# Design review: a minibinder against an HTH iclR-type domain-containing protein

The starting design is a 77-residue helical minibinder that lays its first two helices, and the loop between them, across several strands and the neighbouring helices of its target. That target is an HTH iclR-type domain-containing protein from Candidatus Woesearchaeota.

Target sequence: MVKKEMLSKLIDEKKASILRIILNSKDEMYLKEIAEKSHVPITSTFRILQELVEIDILTKREWKTSKVYGCKDTEKTAFLRDLFHEECDGVTEFINAINDVTGIQHAILHGSRKKGKANILLIGDSIDVDPIENACKQLREKGFELSYLTLTKQQYEQMSTMGLYSGEKVILK

Starting design: MRKFMRAFFDGKIDNPGGQKAMQTLVRLKFGEISRERAREELLRYLDQAEREARAEGKDVSVIEEARREALEYFASQ

The two are predicted to dock like this:
Amino acid sequence: MVKKEMLSKLIDEKKASILRIILNSKDEMYLKEIAEKSHVPITSTFRILQELVEIDILTKREWKTSKVYGCKDTEKTAFLRDLFHEECDGVTEFINAINDVTGIQHAILHGSRKKGKANILLIGDSIDVDPIENACKQLREKGFELSYLTLTKQQYEQMSTMGLYSGEKVILK
Amino acid sequence: MRKFMRAFFDGKIDNPGGQKAMQTLVRLKFGEISRERAREELLRYLDQAEREARAEGKDVSVIEEARREALEYFASQ
Repeated sequence: MVKKEMLSKLIDEKKASILRIILNSKDEMYLKEIAEKSHVPITSTFRILQELVEIDILTKREWKTSKVYGCKDTEKTAFLRDLFHEECDGVTEFINAINDVTGIQHAILHGSRKKGKANILLIGDSIDVDPIENACKQLREKGFELSYLTLTKQQYEQMSTMGLYSGEKVILK
Repeated sequence: MRKFMRAFFDGKIDNPGGQKAMQTLVRLKFGEISRERAREELLRYLDQAEREARAEGKDVSVIEEARREALEYFASQ
């Protein structure tokens, strides 16, 4: 909380929004994708991405006929990731708590990210939900509201074809 | 039930009742629960979601719409 407030005084909201998207992405992203996910106008997004490339936070390369941006693996980016990672403390705690649960093959953070809230898809077969419910209860007592949905891989794929997963997706395990 | 599913995945329904309602709908969609049982469970969990939202002082209109959608869905078949 104090860390986030300090960041907002050092970095404007547009830059912060873009950094949250690209620092937490494992894949390179197109300009349009970054603008859409950060909710920053595409013109501003382009300017900010240029600045981040110039100070060696991001890489830019051509893929087919378009530019893609990726996060450079440096001390600068590690520091920035740590600064922004604190917003996901409840998610990290949840993943650690369910690490030993039988049946989970993948965990995906989805939907709009909100302070103190997260929605996670748990993909797997015969998932033991009792420890997951307990983890959610413990996070709720700390003020972090976590919702989850269990799906088999086939169910996830079929529901994806319905266009329901339009928001942020972050693979957590 | 598309409106409810959209609202859930958009994060507009984000409490335990909503989570359980969505899980019930998934079970119904994939044939893991009878239609009669699904109706009972879905409406019960939507009532829970509404109570939870009211307790948090949140707008319940999206949950009320989900309940109407569920009643229409089960009445049509």

Binder residues Met5, Phe9, Met22 and Val26 cover a hydrophobic patch that includes the target's Leu149, Leu151, Met159 and Leu164, with polar contacts around it. Throughout, residues numbered above 100 belong to the target, and the rest to the binder. All structures and outcomes here are computed, not measured. Each step is made on, and compared with, the incumbent, the best design so far.

## Step 1: Gln23→Met

Gln23, in helix 2, rests against the target's Leu149 and hydrogen-bonds to both the backbone and side chain of Thr150. With methionine here, the design underperforms in silico. No reliable bound arrangement emerges, possibly because methionine offers similar length without the amide that makes those bonds.

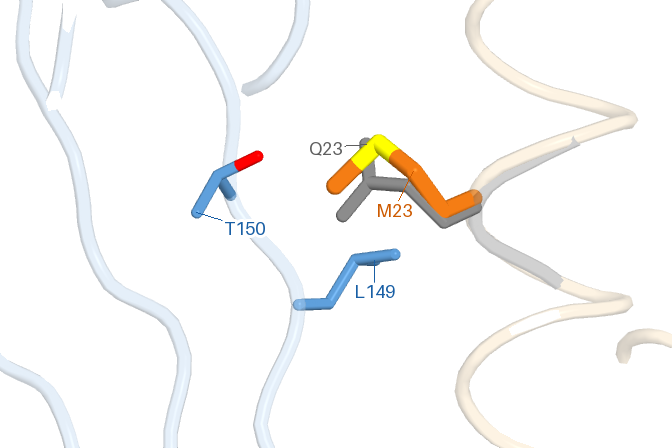
Gln23→Met laid onto the incumbent's pose near Leu149 and Thr150, with the old side chain gray, the new one orange and target residues blue. The close-ups each come from a single predicted structure, whose polar contacts are dashed; some don't hold up in repeat predictions, and the text doesn't count them.

## Step 2: Gln19→Phe

Phenylalanine replaces Gln19, which lies against the target's Tyr148. The predicted effect is negative. The variant cannot be placed on the target with confidence, so no contacts explain the result, though losing a polar tip may matter.

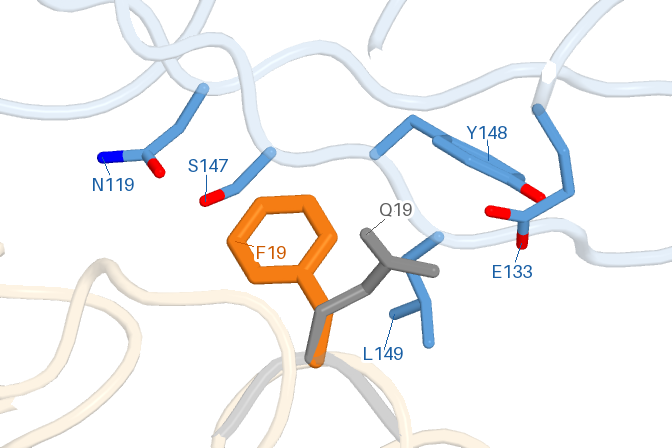
Gln19→Phe overlaid on the incumbent's pose, near Asn119, Glu133 and Tyr148.

## Step 3: Phe30→Asp

Phe30, late in helix 2, leans on Gln155, Gln158 and Met159 of a target helix. Aspartate in its place is predicted to weaken binding. The pose becomes uncertain; a short, charged group is probably a poor substitute for a broad ring on this surface.

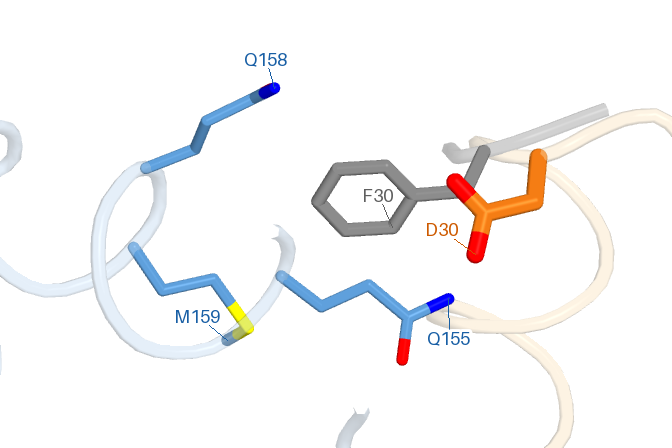
Phe30→Asp superposed on the incumbent's pose beside Gln155, Gln158 and Met159.

## Step 4: Glu32→Leu

Glu32, in the loop after helix 2, hydrogen-bonds to the target's Gln155. Changing it to leucine is expected to hurt. There is no dependable complex to inspect, but leucine cannot accept that bond, which may account for the loss.

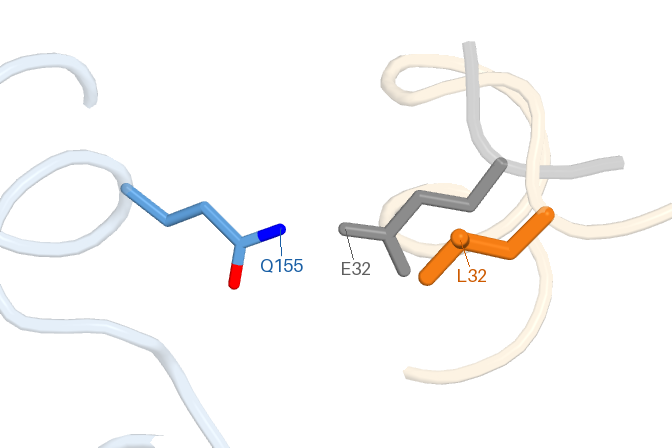
Glu32→Leu next to the target's Gln155.

## Step 5: Gln23→Thr

Threonine takes the place of the glutamine that bonds to the target's Thr150. The variant is predicted to bind worse, and its position is unresolved. Although polar, threonine is probably too short to reproduce glutamine's bonds, and its branching is less suited to a helix.

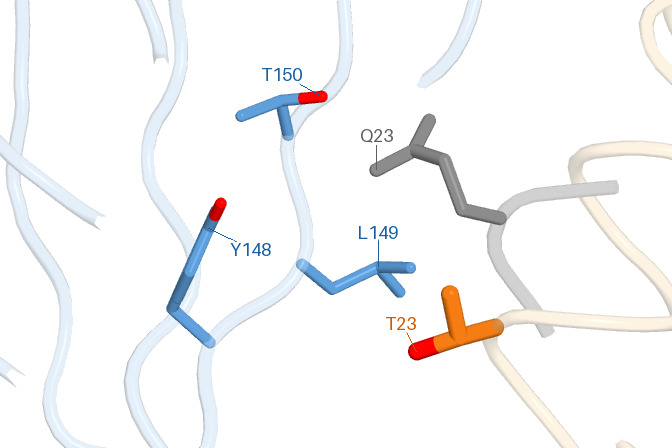
Gln23→Thr with Tyr148, Leu149 and Thr150.

## Step 6: Arg6→Lys

Arg6, in helix 1, hydrogen-bonds to the backbone of the target's Gly163. With lysine, predicted binding is essentially unchanged, and the incumbent stays. Lys6 only grazes Gly163, Leu164 and Ser166. Elsewhere, the Lys20 salt bridge to Glu133 disappears, as does a like-charge approach between Glu56 and Glu145. Either the arginine's bond contributes little or these changes offset one another.

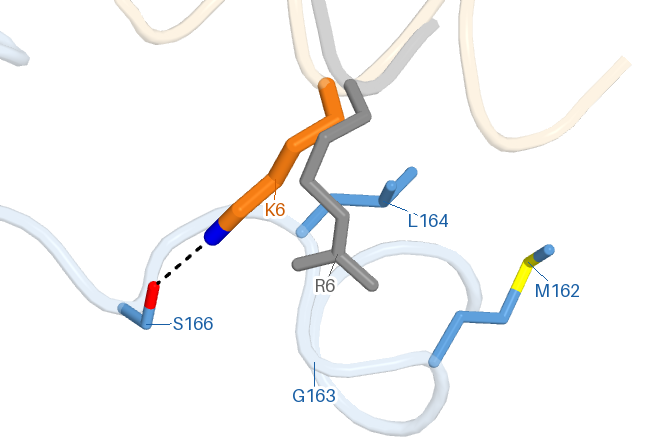
Arg6→Lys beside Met162, Gly163, Leu164 and Ser166.

## Step 7: Val26→Phe

Val26 sits among the target's Leu149, Leu151 and Met159. Swapping it for phenylalanine has a negative predicted effect. No convincing pose results, and the likely reason is that the ring is too bulky for a space valine already fills.

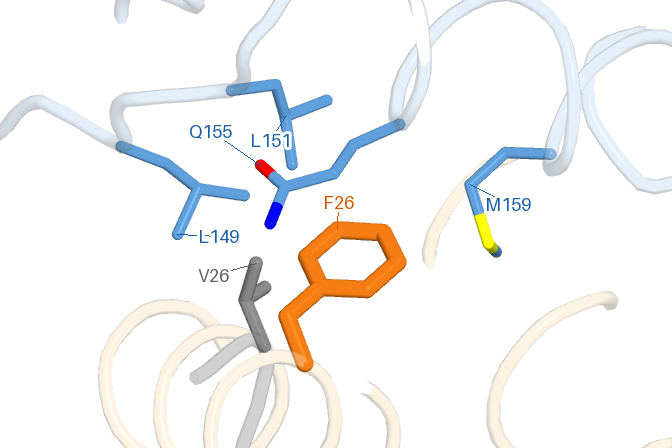
Val26→Phe among Leu149, Leu151, Gln155 and Met159.

## Step 8: Arg2→Tyr + Phe30→Ala

Arg2 hydrogen-bonds to the backbone of the target's Met162, while Phe30 covers Gln155, Gln158 and Met159. The double edit underperforms in silico and leaves the binding mode unclear. Losing the ring is a plausible cause, given step 3, but the two edits cannot be separated.

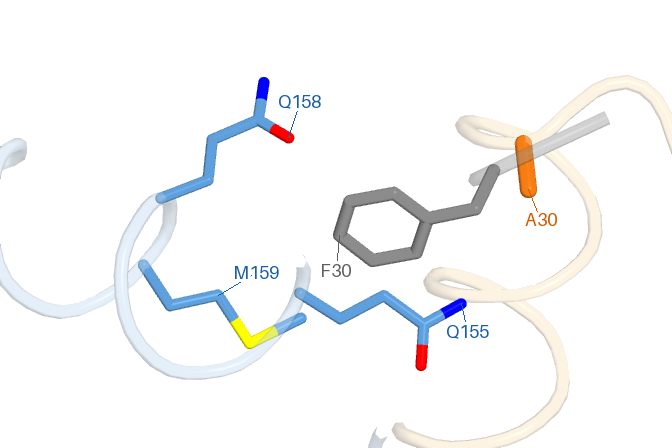
The Phe30→Ala edit facing Gln155, Gln158 and Met159.

## Step 9: Gln19→Val

This edit puts a small, branched side chain where Gln19 meets the target's Tyr148. It is expected to hurt, so the starting design remains the incumbent. The modelled placement is unreliable; valine may lack both the reach and the polarity this site favors.

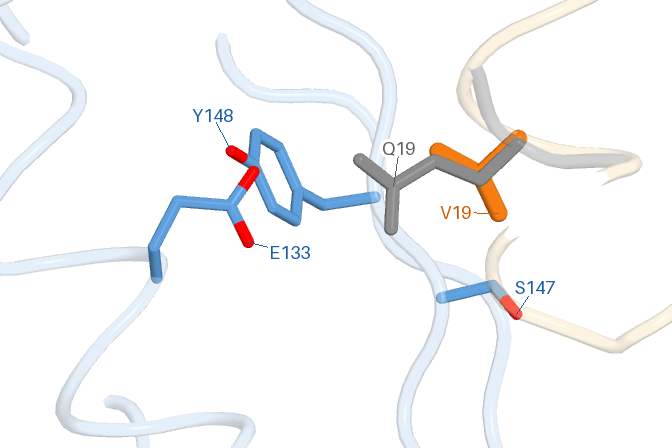
Gln19→Val laid onto the incumbent's pose near Glu133, Ser147 and Tyr148.

## Step 10: Gln23→Phe

An aromatic ring replaces the Gln23 amide beside the target's Leu149 and Thr150. The edit is predicted to weaken binding, and no trustworthy pose is found. Three different replacements now point to the same inference: glutamine's hydrogen bonds to Thr150 matter.

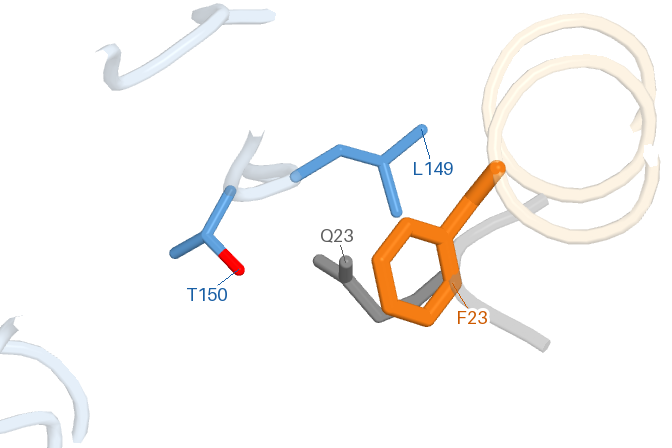
Gln23→Phe against Leu149 and Thr150.

## Step 11: Gln19→Tyr

Gln19, which touches the target's Tyr148, becomes tyrosine. The variant is predicted to bind far better and becomes the incumbent.

Tyr19 nestles against Asn119, Ser147, Tyr148 and Leu149 and hydrogen-bonds to His110. Nearby, Asp14 gains a salt bridge to Lys114 and Pro16 meets Glu145, although Arg2 loses its bond and Phe9 and Val26 leave Leu149. Since phenylalanine underperforms here, the hydroxyl probably makes the difference, perhaps by anchoring the ring to His110.

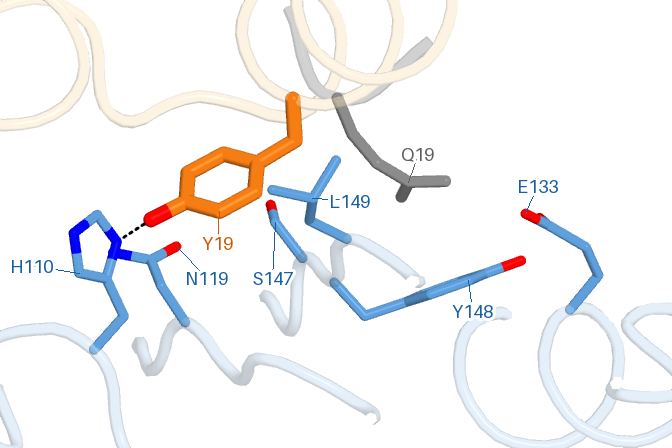
Gln19→Tyr with His110, Asn119, Ser147, Tyr148 and Leu149.

## Step 12: Met22→Val

Met22, in helix 2, contacts the target's Leu149. Shortening it to valine gives a design that underperforms the Tyr19 incumbent in silico. Val22 still reaches Leu149, so the contacts do not explain the drop; valine's weaker preference for helices may contribute.

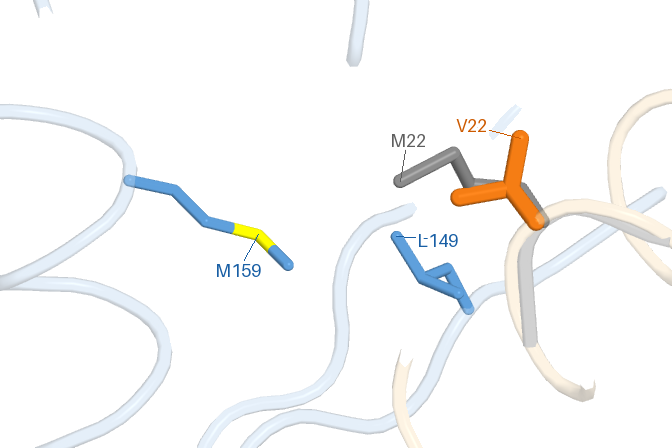
Met22→Val near Leu149 and Met159.

## Step 13: Asp14→Ser + Tyr19→Arg

Asp14 forms salt bridges with the target's Lys114 and Lys117, and Tyr19 bonds to His110 while lying across the strands. Together, the edits are predicted to strengthen binding, and both are carried forward.

The binder shifts on the target. Ser14 hydrogen-bonds to Glu145 and, through its own backbone, to Arg140. Arg19 keeps the Tyr148 contact and forms a salt bridge with Glu133, while Phe8 and Phe9 pick up Ser147 and Leu149, respectively. The gain may come from this overall reseating, and neither edit can be credited alone.

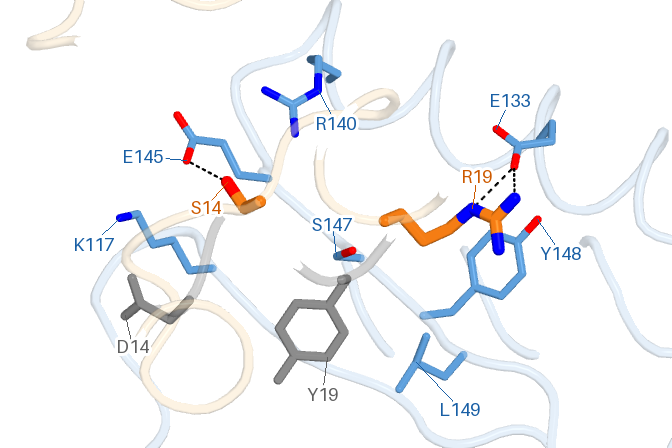
Asp14→Ser + Tyr19→Arg with Lys117, Glu133, Arg140, Glu145 and Tyr148.

## Step 14: Met22→Gly + Gln23→Leu

Both original residues touch the target's Leu149, and Gln23 also bonds to Thr150. The predicted effect of replacing them is strongly negative. Gly22 hardly reaches Leu149, Leu23 keeps contact without the hydrogen bonds, and Met5 and Phe8 lose packing as well. The missing bonds and a helix loosened by glycine could both contribute.

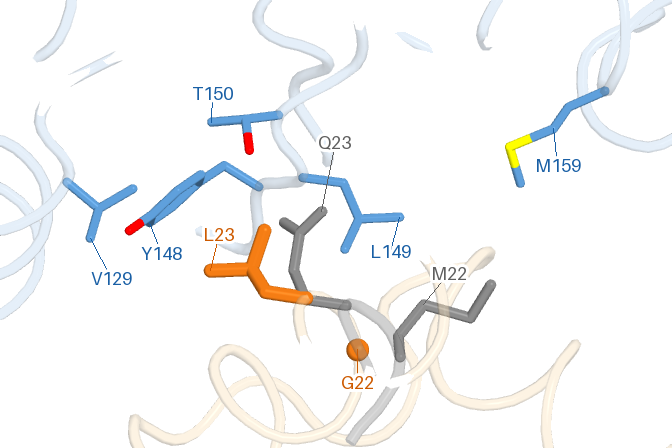
Met22→Gly + Gln23→Leu near Tyr148, Leu149, Thr150 and Met159.

## Step 15: Gly11→Glu + Phe30→Val

The backbone of Gly11 bonds to the target's Lys117, and Phe30 covers Gln155, Gln158 and Met159. This variant is predicted to bind worse and is set aside.

Glu11 gains a salt bridge to Lys114 and a bond to the Asn119 backbone, but neither Val30 nor Phe9 now touches Met159. Uncovering that methionine may outweigh the new polar contacts, though losing the loop's flexible glycine could also be costly.

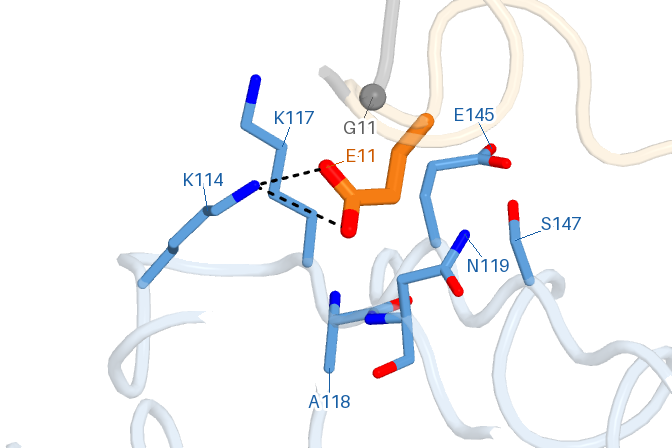
The Gly11→Glu edit with Lys114, Lys117, Ala118 and Asn119.

## Step 16: Phe8→Trp

Phe8, in helix 1, rests on the target's Ser147 and Leu149, and its backbone bonds to Asn119. The tryptophan variant outperforms the incumbent in silico and replaces it.

Trp8 keeps those contacts, extends over Asn119, Leu121 and Tyr148, and hydrogen-bonds to Ser147. Phe9 trades Leu149 for Leu121 and the Ile13 backbone bonds to Asn119, while Ser14 loses its bond to Glu145. The indole probably suits this partly polar surface by combining a larger face with a hydrogen-bond donor.

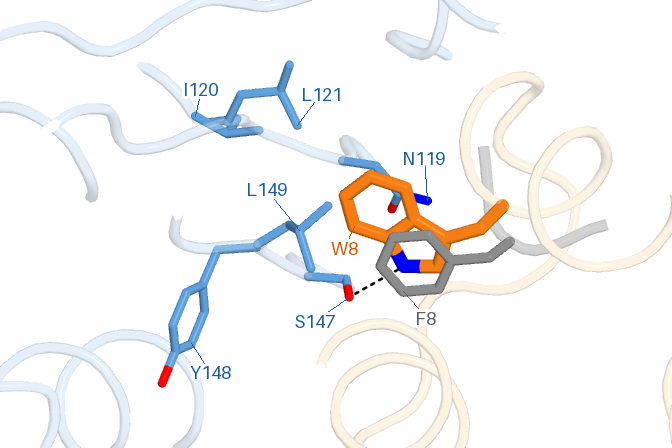
Phe8→Trp with Asn119, Leu121, Ser147, Tyr148 and Leu149.

## The final design and what the target wants

The best design of the series carries Phe8→Trp + Asp14→Ser + Gln19→Arg. It is predicted to bind far better than the start, with a confidently modelled interface.

Final design: MRKFMRAWFDGKISNPGGRKAMQTLVRLKFGEISRERAREELLRYLDQAEREARAEGKDVSVIEEARREALEYFASQ

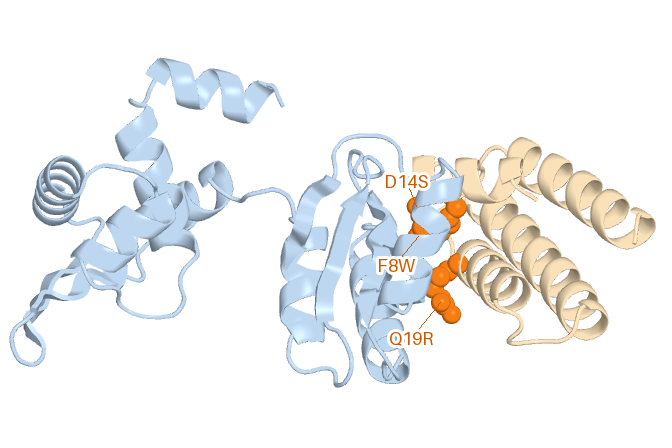
The whole final complex, with the target pale blue, the binder pale orange and side chains that differ from the start as orange spheres.

The predictions favor broad hydrophobic coverage supported by well-placed polar groups. That means tryptophan at binder position 8 over the target's strands, methionine at 22 on Leu149, a compact valine at 26, and phenylalanine at 30 against Met159. Met5 and Phe9 complete this face, though neither is varied here. Glutamine at 23, bonded to Thr150, beats every replacement tried, and glutamate at 32, bonded to Gln155, is preferred to leucine.

Position 19 appears to want a long side chain with a polar end: tyrosine reaching His110 or, together with Ser14, arginine reaching Glu133. Position 6 accepts arginine or lysine. The predictions argue against purely hydrophobic residues at 19, 23 and 32, a bulky ring at 26, and smaller side chains at 22 or 30.